# Substitutions in a nanobody designed against acetolactate synthase

The target was acetolactate synthase from a Planctomycetota bacterium, possibly a single domain of it. The site spanned a helix, a β-strand and neighbouring loops, and the binder was a 122-residue nanobody. All structures and binding effects were computational predictions, not measurements.

Target sequence: MTMMHTITVVLDAQAATIQRLLGVVRRRGFELMRLDVSRTCSDGLFQARLRVRGSRRAETLIRQIANIVEVQQVALIQAASIRAA

Starting nanobody: EVQLQASGGGLVQAGGSLRLSCAASGSTSNIKAMAWYRQSPGKERELVAKSLNGGTYYADSVKGRFTISNDAAKNTVDLQMNSLKPEDTAVYYCNAVLRGSLDTGIALYAVWGQGTQVTVSS

Numbering is sequential along each chain and follows no antibody scheme. In the starting model, the binder's CDR3 paired with the backbone of target V74 and L76, while CDR1 and CDR2 reached target A66 and V69. Framework residues contacted target D12, R39, S42 to G44 and Q72.

Each variant was built on and compared with the baseline, the best design up to that point. Substitutions always refer to the binder and were carried forward only where stated.

## K50G and L102I

K50 in CDR2 hydrogen-bonded to the backbone of target V69, and L102 in CDR3 packed against target E59. The modelled interface deteriorated sharply, and no reliable binding mode emerged. Glycine cannot replace the lysine's side-chain hydrogen bond, a plausible cause, although the added β-branch at 102 may have contributed.

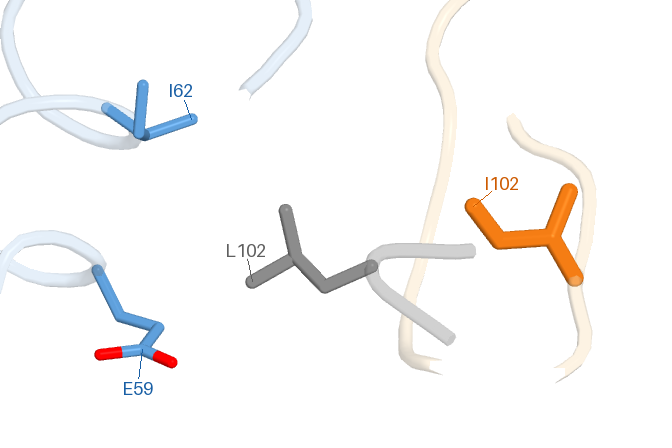
L102I superposed on the baseline pose near target E59 and I62, with the old side chain gray, the new one orange and target residues blue. Throughout, dashed lines are the polar contacts of just the one model drawn; some don't hold up in repeat predictions, and the text doesn't count them.

## K32Y and A110G

K32 in CDR1 donated a hydrogen bond to the backbone of target A66, while A110 in CDR3 grazed target Q72. The pair was predicted to be highly damaging, leaving the binder's position uncertain. Glycine may have loosened CDR3, but the two effects could not be separated.

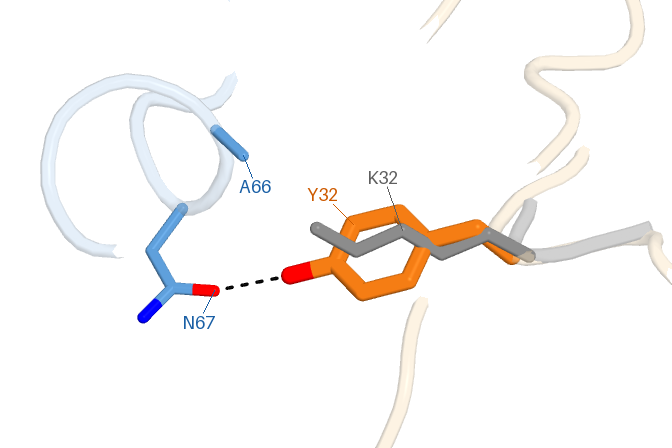
K32Y beside target A66 and N67.

## K32R, K50W and G105I

K32 and K50 bonded to the backbone of target A66 and V69, respectively, and G105 in CDR3 paired with that of target L76. Predicted affinity was much lower, with no dependable complex to inspect. A rigid tryptophan may have been unable to reproduce the reach and charge of K50, though any of the substitutions could have been responsible.

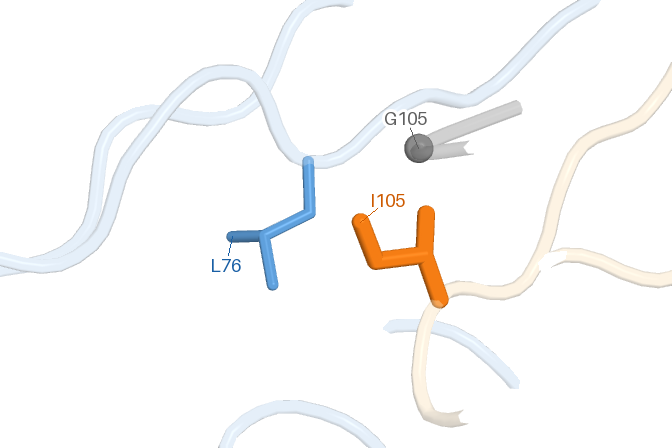
G105I superposed on the baseline pose at target L76.

## V97R and G105R

Within CDR3, V97 only brushed target Q72, and G105 made its backbone bond to target L76. The modelled interface improved, and this variant became the baseline.

R97 hydrogen-bonded to the backbone of target V69 and V71 and packed on Q72. R105 kept the bond to target L76, packed against it and formed a salt bridge with target E59. Nearby, binder A107 gained packing on target I62, while Y57 lost its packing on target V69. Arginine's long, hydrogen-donating side chain suits exposed carbonyls and carboxylates, so either substitution could have helped.

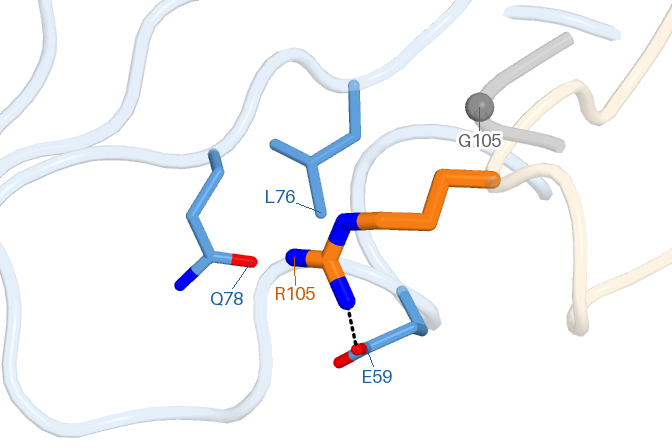
G105R with target E59, L76 and Q78.

## K32Y and L108A

K32 now made only a marginal contact with target N67. L108 in CDR3 packed on target A66, V71 and Q72 and paired with the backbone of V74. The combination was predicted to be advantageous and was carried forward.

Y32 both packed on target A66 and hydrogen-bonded to its backbone. A108 kept the contacts with target A66 and V74. Binder L52 and Y57 settled against target V69, and R97 traded packing on target Q72 for a bond to the A66 backbone. The smaller residue at 108 may have let its neighbours seat more closely. The earlier setback with K32Y therefore probably reflected its partner substitution or the different baseline.

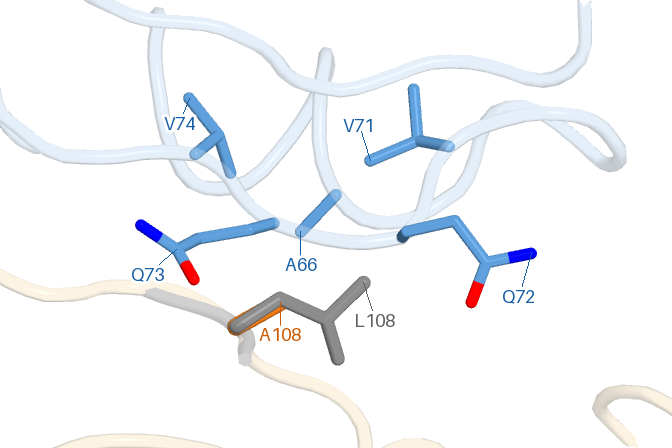
L108A among target A66, V71, Q72, Q73 and V74.

## T104E, I106V and A110P

In CDR3, T104 had no persistent target contact, and I106 lightly touched target V74 and A75. A110 packed on target Q72 and shared a backbone hydrogen bond with it. Predicted affinity was higher, and all three substitutions entered the baseline.

E104 and V106 engaged the target no more than their predecessors. P110, lacking an amide hydrogen, gave up the backbone bond but packed on target Q72 and Q73. Its ring may also have stiffened the loop, although its contribution was not isolated.

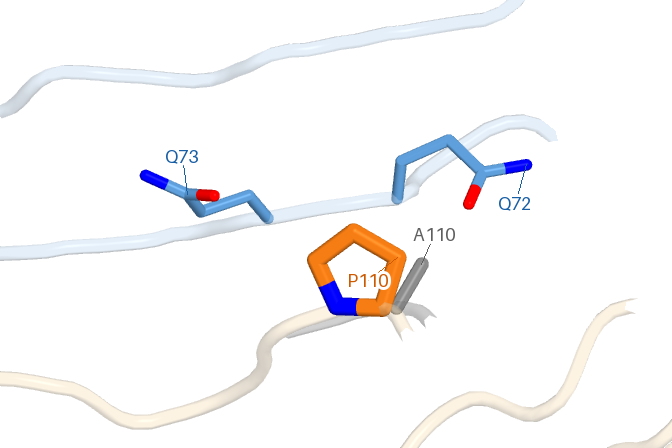
A110P against target Q72 and Q73.

## R97L, A108V and P110G

R97 bonded to the backbone of target A66, I68, V69 and V71. A108 contacted target A66 and V74, and P110 packed on target Q72 and Q73. The changes were predicted to be severely damaging.

L97 merely packed on target Q72, whereas V108 preserved the alanine's contacts. G110 regained the backbone bond to target Q72 but lost the packing, and framework R45 disengaged from target S42 and D43. Leucine's inability to bond to backbone carbonyls was probably a major cost.

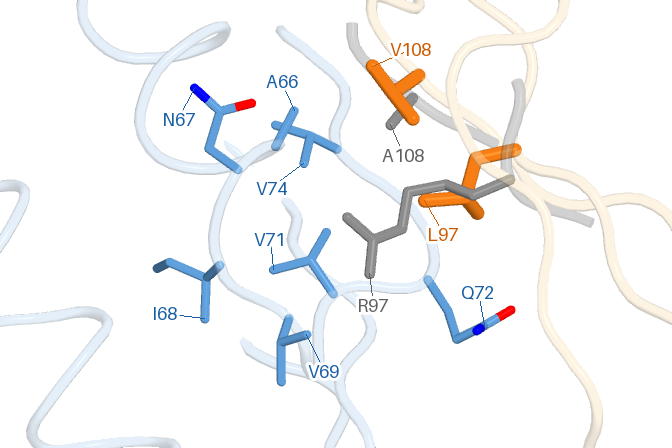
R97L and A108V with target A66, I68, V69, V71, Q72 and V74.

## Y32S and V106T

Y32 packed on and hydrogen-bonded to target A66, while V106 skimmed target V74 and A75. The modelled interface deteriorated. S32 made no lasting contact, T106 stayed peripheral, and R97 lost its bond to target V69 and its packing on V71. Serine was probably too short to stand in for tyrosine, despite also carrying a hydroxyl.

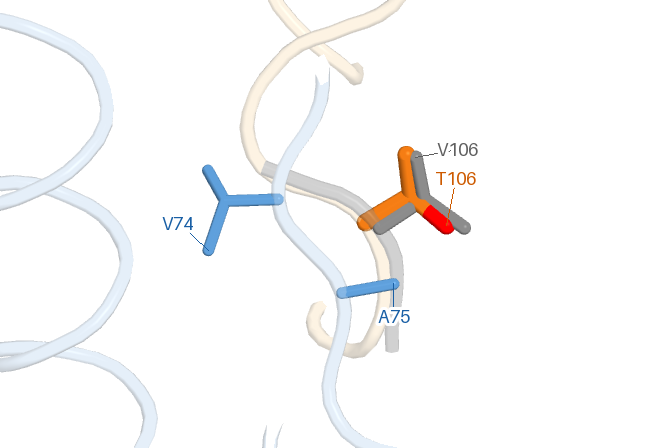
V106T near target V74 and A75.

## A108Q and Y109Q

A108 lay against target A66 and paired with V74, whereas its CDR3 neighbour Y109 had little contact with target Q72 and Q73. Predicted affinity fell steeply, and the binder could not be placed with confidence. A long polar residue may have suited the largely nonpolar surroundings of 108 poorly, or Y109 may have supported the loop.

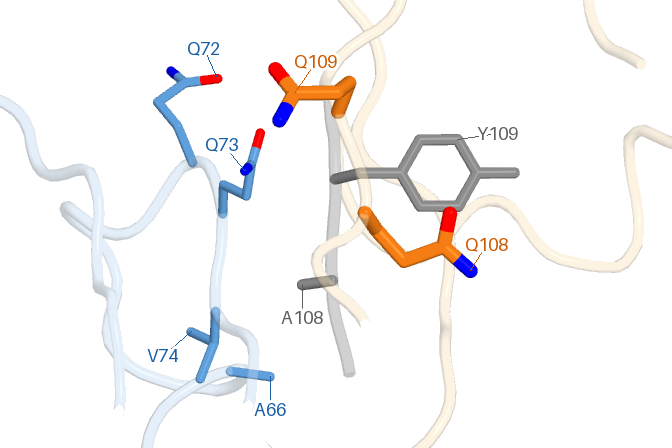
A108Q and Y109Q superposed on the baseline pose by target A66, Q72, Q73 and V74.

## Y57R and A107G

Y57 in CDR2 packed on target V69. A107 in CDR3 packed on target I62 and paired with the backbone of V74. Predicted affinity was lower for this variant.

R57 still packed on target V69 and added a salt bridge to E70, while G107 kept its backbone bond but lost target I62. An exposed salt bridge often contributes little, and this one may not have offset the missing methyl group and greater flexibility at 107.

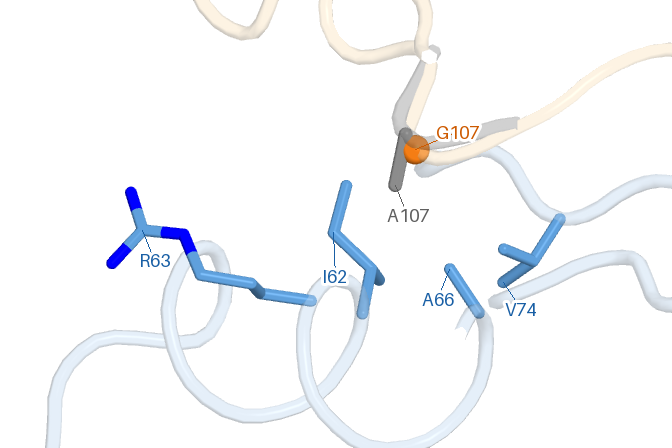
A107G with target I62, R63, A66 and V74.

## R105P and A107G

R105 now hydrogen-bonded to the backbone of target L76 and I77, and A107 contacted target I62 and V74. The modelled interface deteriorated greatly, with no well-defined docking position. Proline cannot donate a backbone hydrogen bond and probably disrupted the strand pairing, perhaps compounded by glycine at 107.

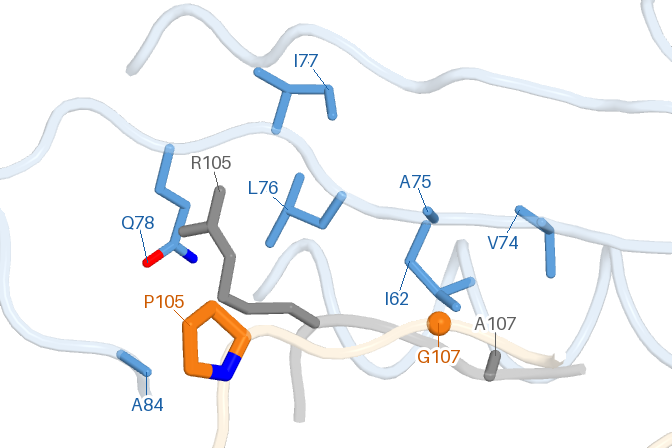
R105P and A107G near target I62, V74, A75, L76 and I77.

## Y57E, R97K and P110N

Y57 rested on target V69, R97 bonded to the target backbone between A66 and V71, and P110 packed on target Q72 and Q73. Together the substitutions were predicted to be very damaging, and no trustworthy pose was obtained. Glutamate may have been repelled by target E70, lysine offers fewer hydrogen bonds than arginine, and asparagine lacks proline's rigidity.

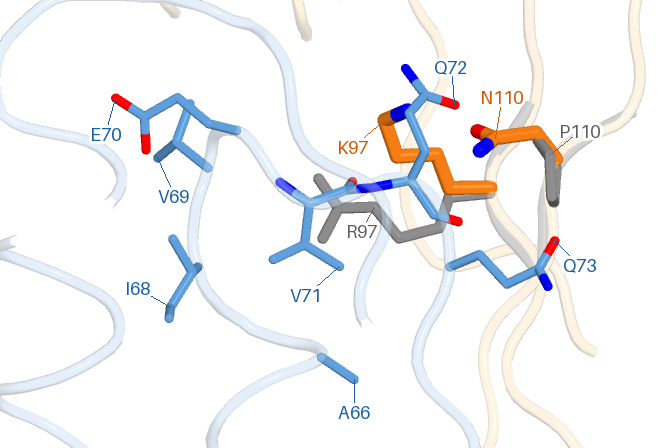
R97K and P110N superposed on the baseline pose along target A66 and I68 to Q73.

## Y32F, R105Y and Y109D

Y32 engaged target A66, R105 bonded to target L76 and I77, and Y109 grazed target Q72 and Q73. Predicted affinity was far lower, and the binding mode was unresolved. Removal of the Y32 hydroxyl, together with replacement of a positive charge and addition of a negative one in CDR3, offered several possible causes.

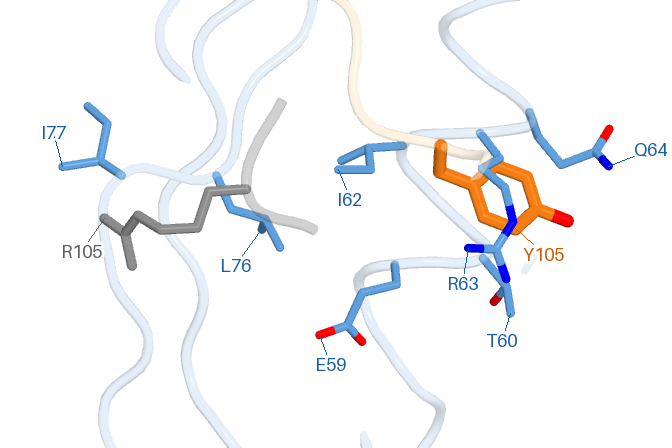
R105Y superposed on the baseline pose near target E59, I62, R63, L76 and I77.

## K50R and R97K

K50 formed a salt bridge with target D12 and both packed on and bonded to V69. R97 bonded to the target backbone between A66 and V71 and packed on V71. Although charge was conserved, the modelled interface deteriorated markedly.

R50 held target V69 but lost D12. K97 lost the bond to target V69 and the packing on V71. Binder Y32 and L52 also stopped packing on target A66 and V69, respectively. Side-chain shape, beyond charge alone, appeared to matter here.

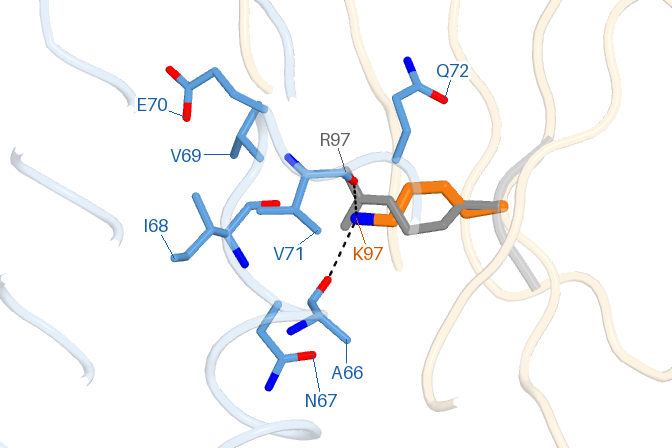
R97K beside target A66 to Q72.

## R105Y and P110G

R105 bonded to the backbone of target L76 and I77, and P110 lay against target Q72 and Q73. This pair was predicted to be strongly damaging.

Y105 lost the bond to target I77 but kept that to L76, packed on L76 and Q78, and hydrogen-bonded to Q78. G110 exchanged its packing for a backbone bond to target Q72. The contacts alone did not explain so large a decline, which may have involved increased loop flexibility.

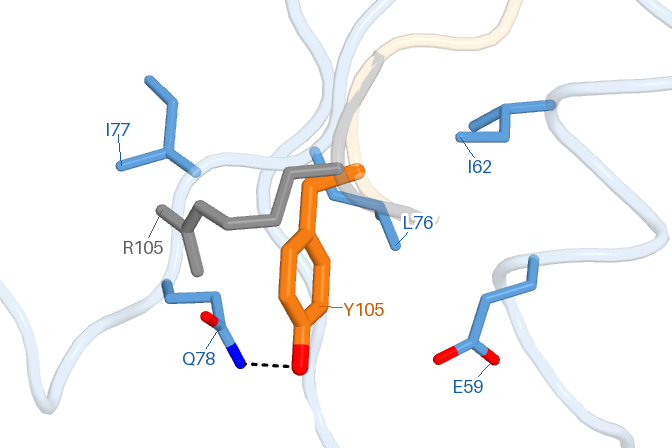
R105Y with target E59, I62, L76, I77 and Q78.

## L52I and Y57S

L52 and Y57, both in CDR2, packed on target V69. Their replacement lowered predicted affinity. I52 packed on target N67 instead, and S57 scarcely reached V69, suggesting that the cost came from uncovering this hydrophobic side chain.

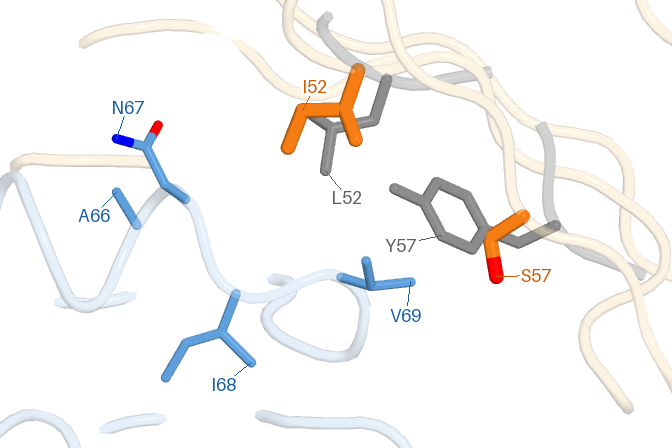
L52I and Y57S near target A66, N67, I68 and V69.

## N53H, N95D and A108M

N53 in CDR2 brushed target N67, N95 at the base of CDR3 hydrogen-bonded to target Q72, and A108 contacted target A66 and V74. The modelled interface deteriorated severely, yielding no credible arrangement. Aspartate lacks asparagine's side-chain donor, and methionine may have crowded the residues around 108, but neither explanation was tested separately.

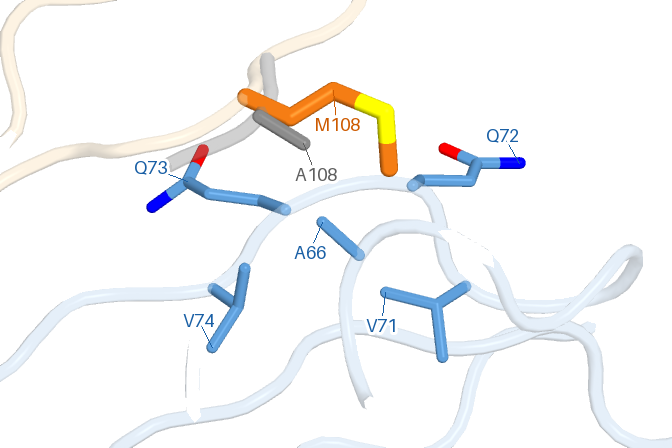
A108M superposed on the baseline pose among target A66, V71, Q72, Q73 and V74.

## L52I and R97K

L52 packed on target V69, and R97 bonded to the backbone of target A66, I68, V69 and V71. The substitutions were predicted to be damaging.

I52 left target V69 and only grazed N67. K97 packed on target Q72 instead of V71 and again missed the V69 backbone, while Y32 again lost its packing on target A66. Lysine's single amino group probably could not span the carbonyls reached by arginine's broad guanidinium.

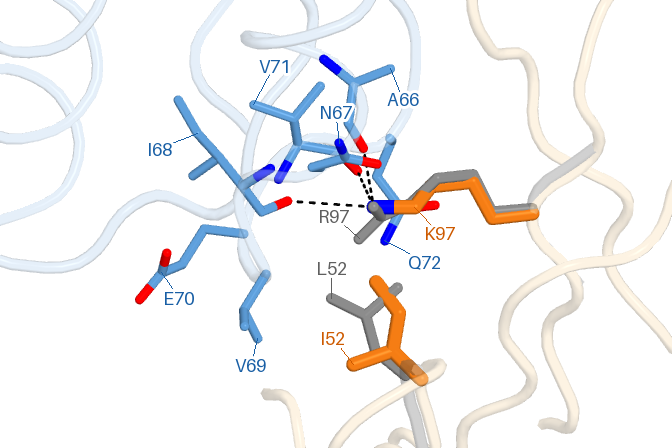
R97K and L52I with target A66 to Q72.

## Final design and requirements of the site

The best design carried K32Y, V97R, T104E, G105R, I106V, L108A and A110P. Its predicted affinity was much higher than that of the starting nanobody, and its interface was modelled with confidence.

Final sequence: EVQLQASGGGLVQAGGSLRLSCAASGSTSNIYAMAWYRQSPGKERELVAKSLNGGTYYADSVKGRFTISNDAAKNTVDLQMNSLKPEDTAVYYCNARLRGSLDERVAAYPVWGQGTQVTVSS

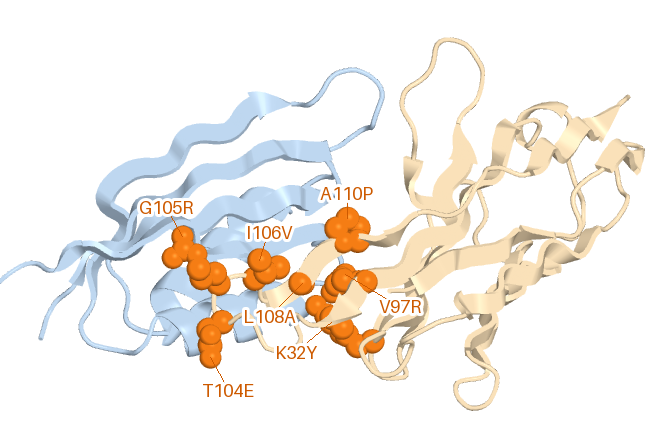
The final complex, with the target pale blue, the binder pale orange and side chains that differ from the start as orange spheres.

Because substitutions were made in groups, individual preferences remained inferences. The predictions favoured arginine at binder position 97 to bond to the target backbone from A66 to V71, and tyrosine at 32 to combine packing and hydrogen bonding at target A66. Lysine at 50 linked target D12 and V69, with leucine at 52 and tyrosine at 57 covering V69.

Along the target strand, the predictions favoured CDR3 backbone pairing with V74 and L76, using arginine at 105, small nonpolar alanines at 107 and 108, and proline at 110. Binder N95 and Y37 supplied hydrogen bonds to target Q72, while Q39, E44 and R45 held the region from target R39 to G44.

The predictions argued against glycine at 107 or 110, proline or tyrosine at 105, larger side chains at 108, and replacement of K50 or Y109. Even the conservative R97K and L52I appeared only in variants with lower predicted affinity, and a new salt bridge or hydrogen bond was no guarantee of a better modelled interface.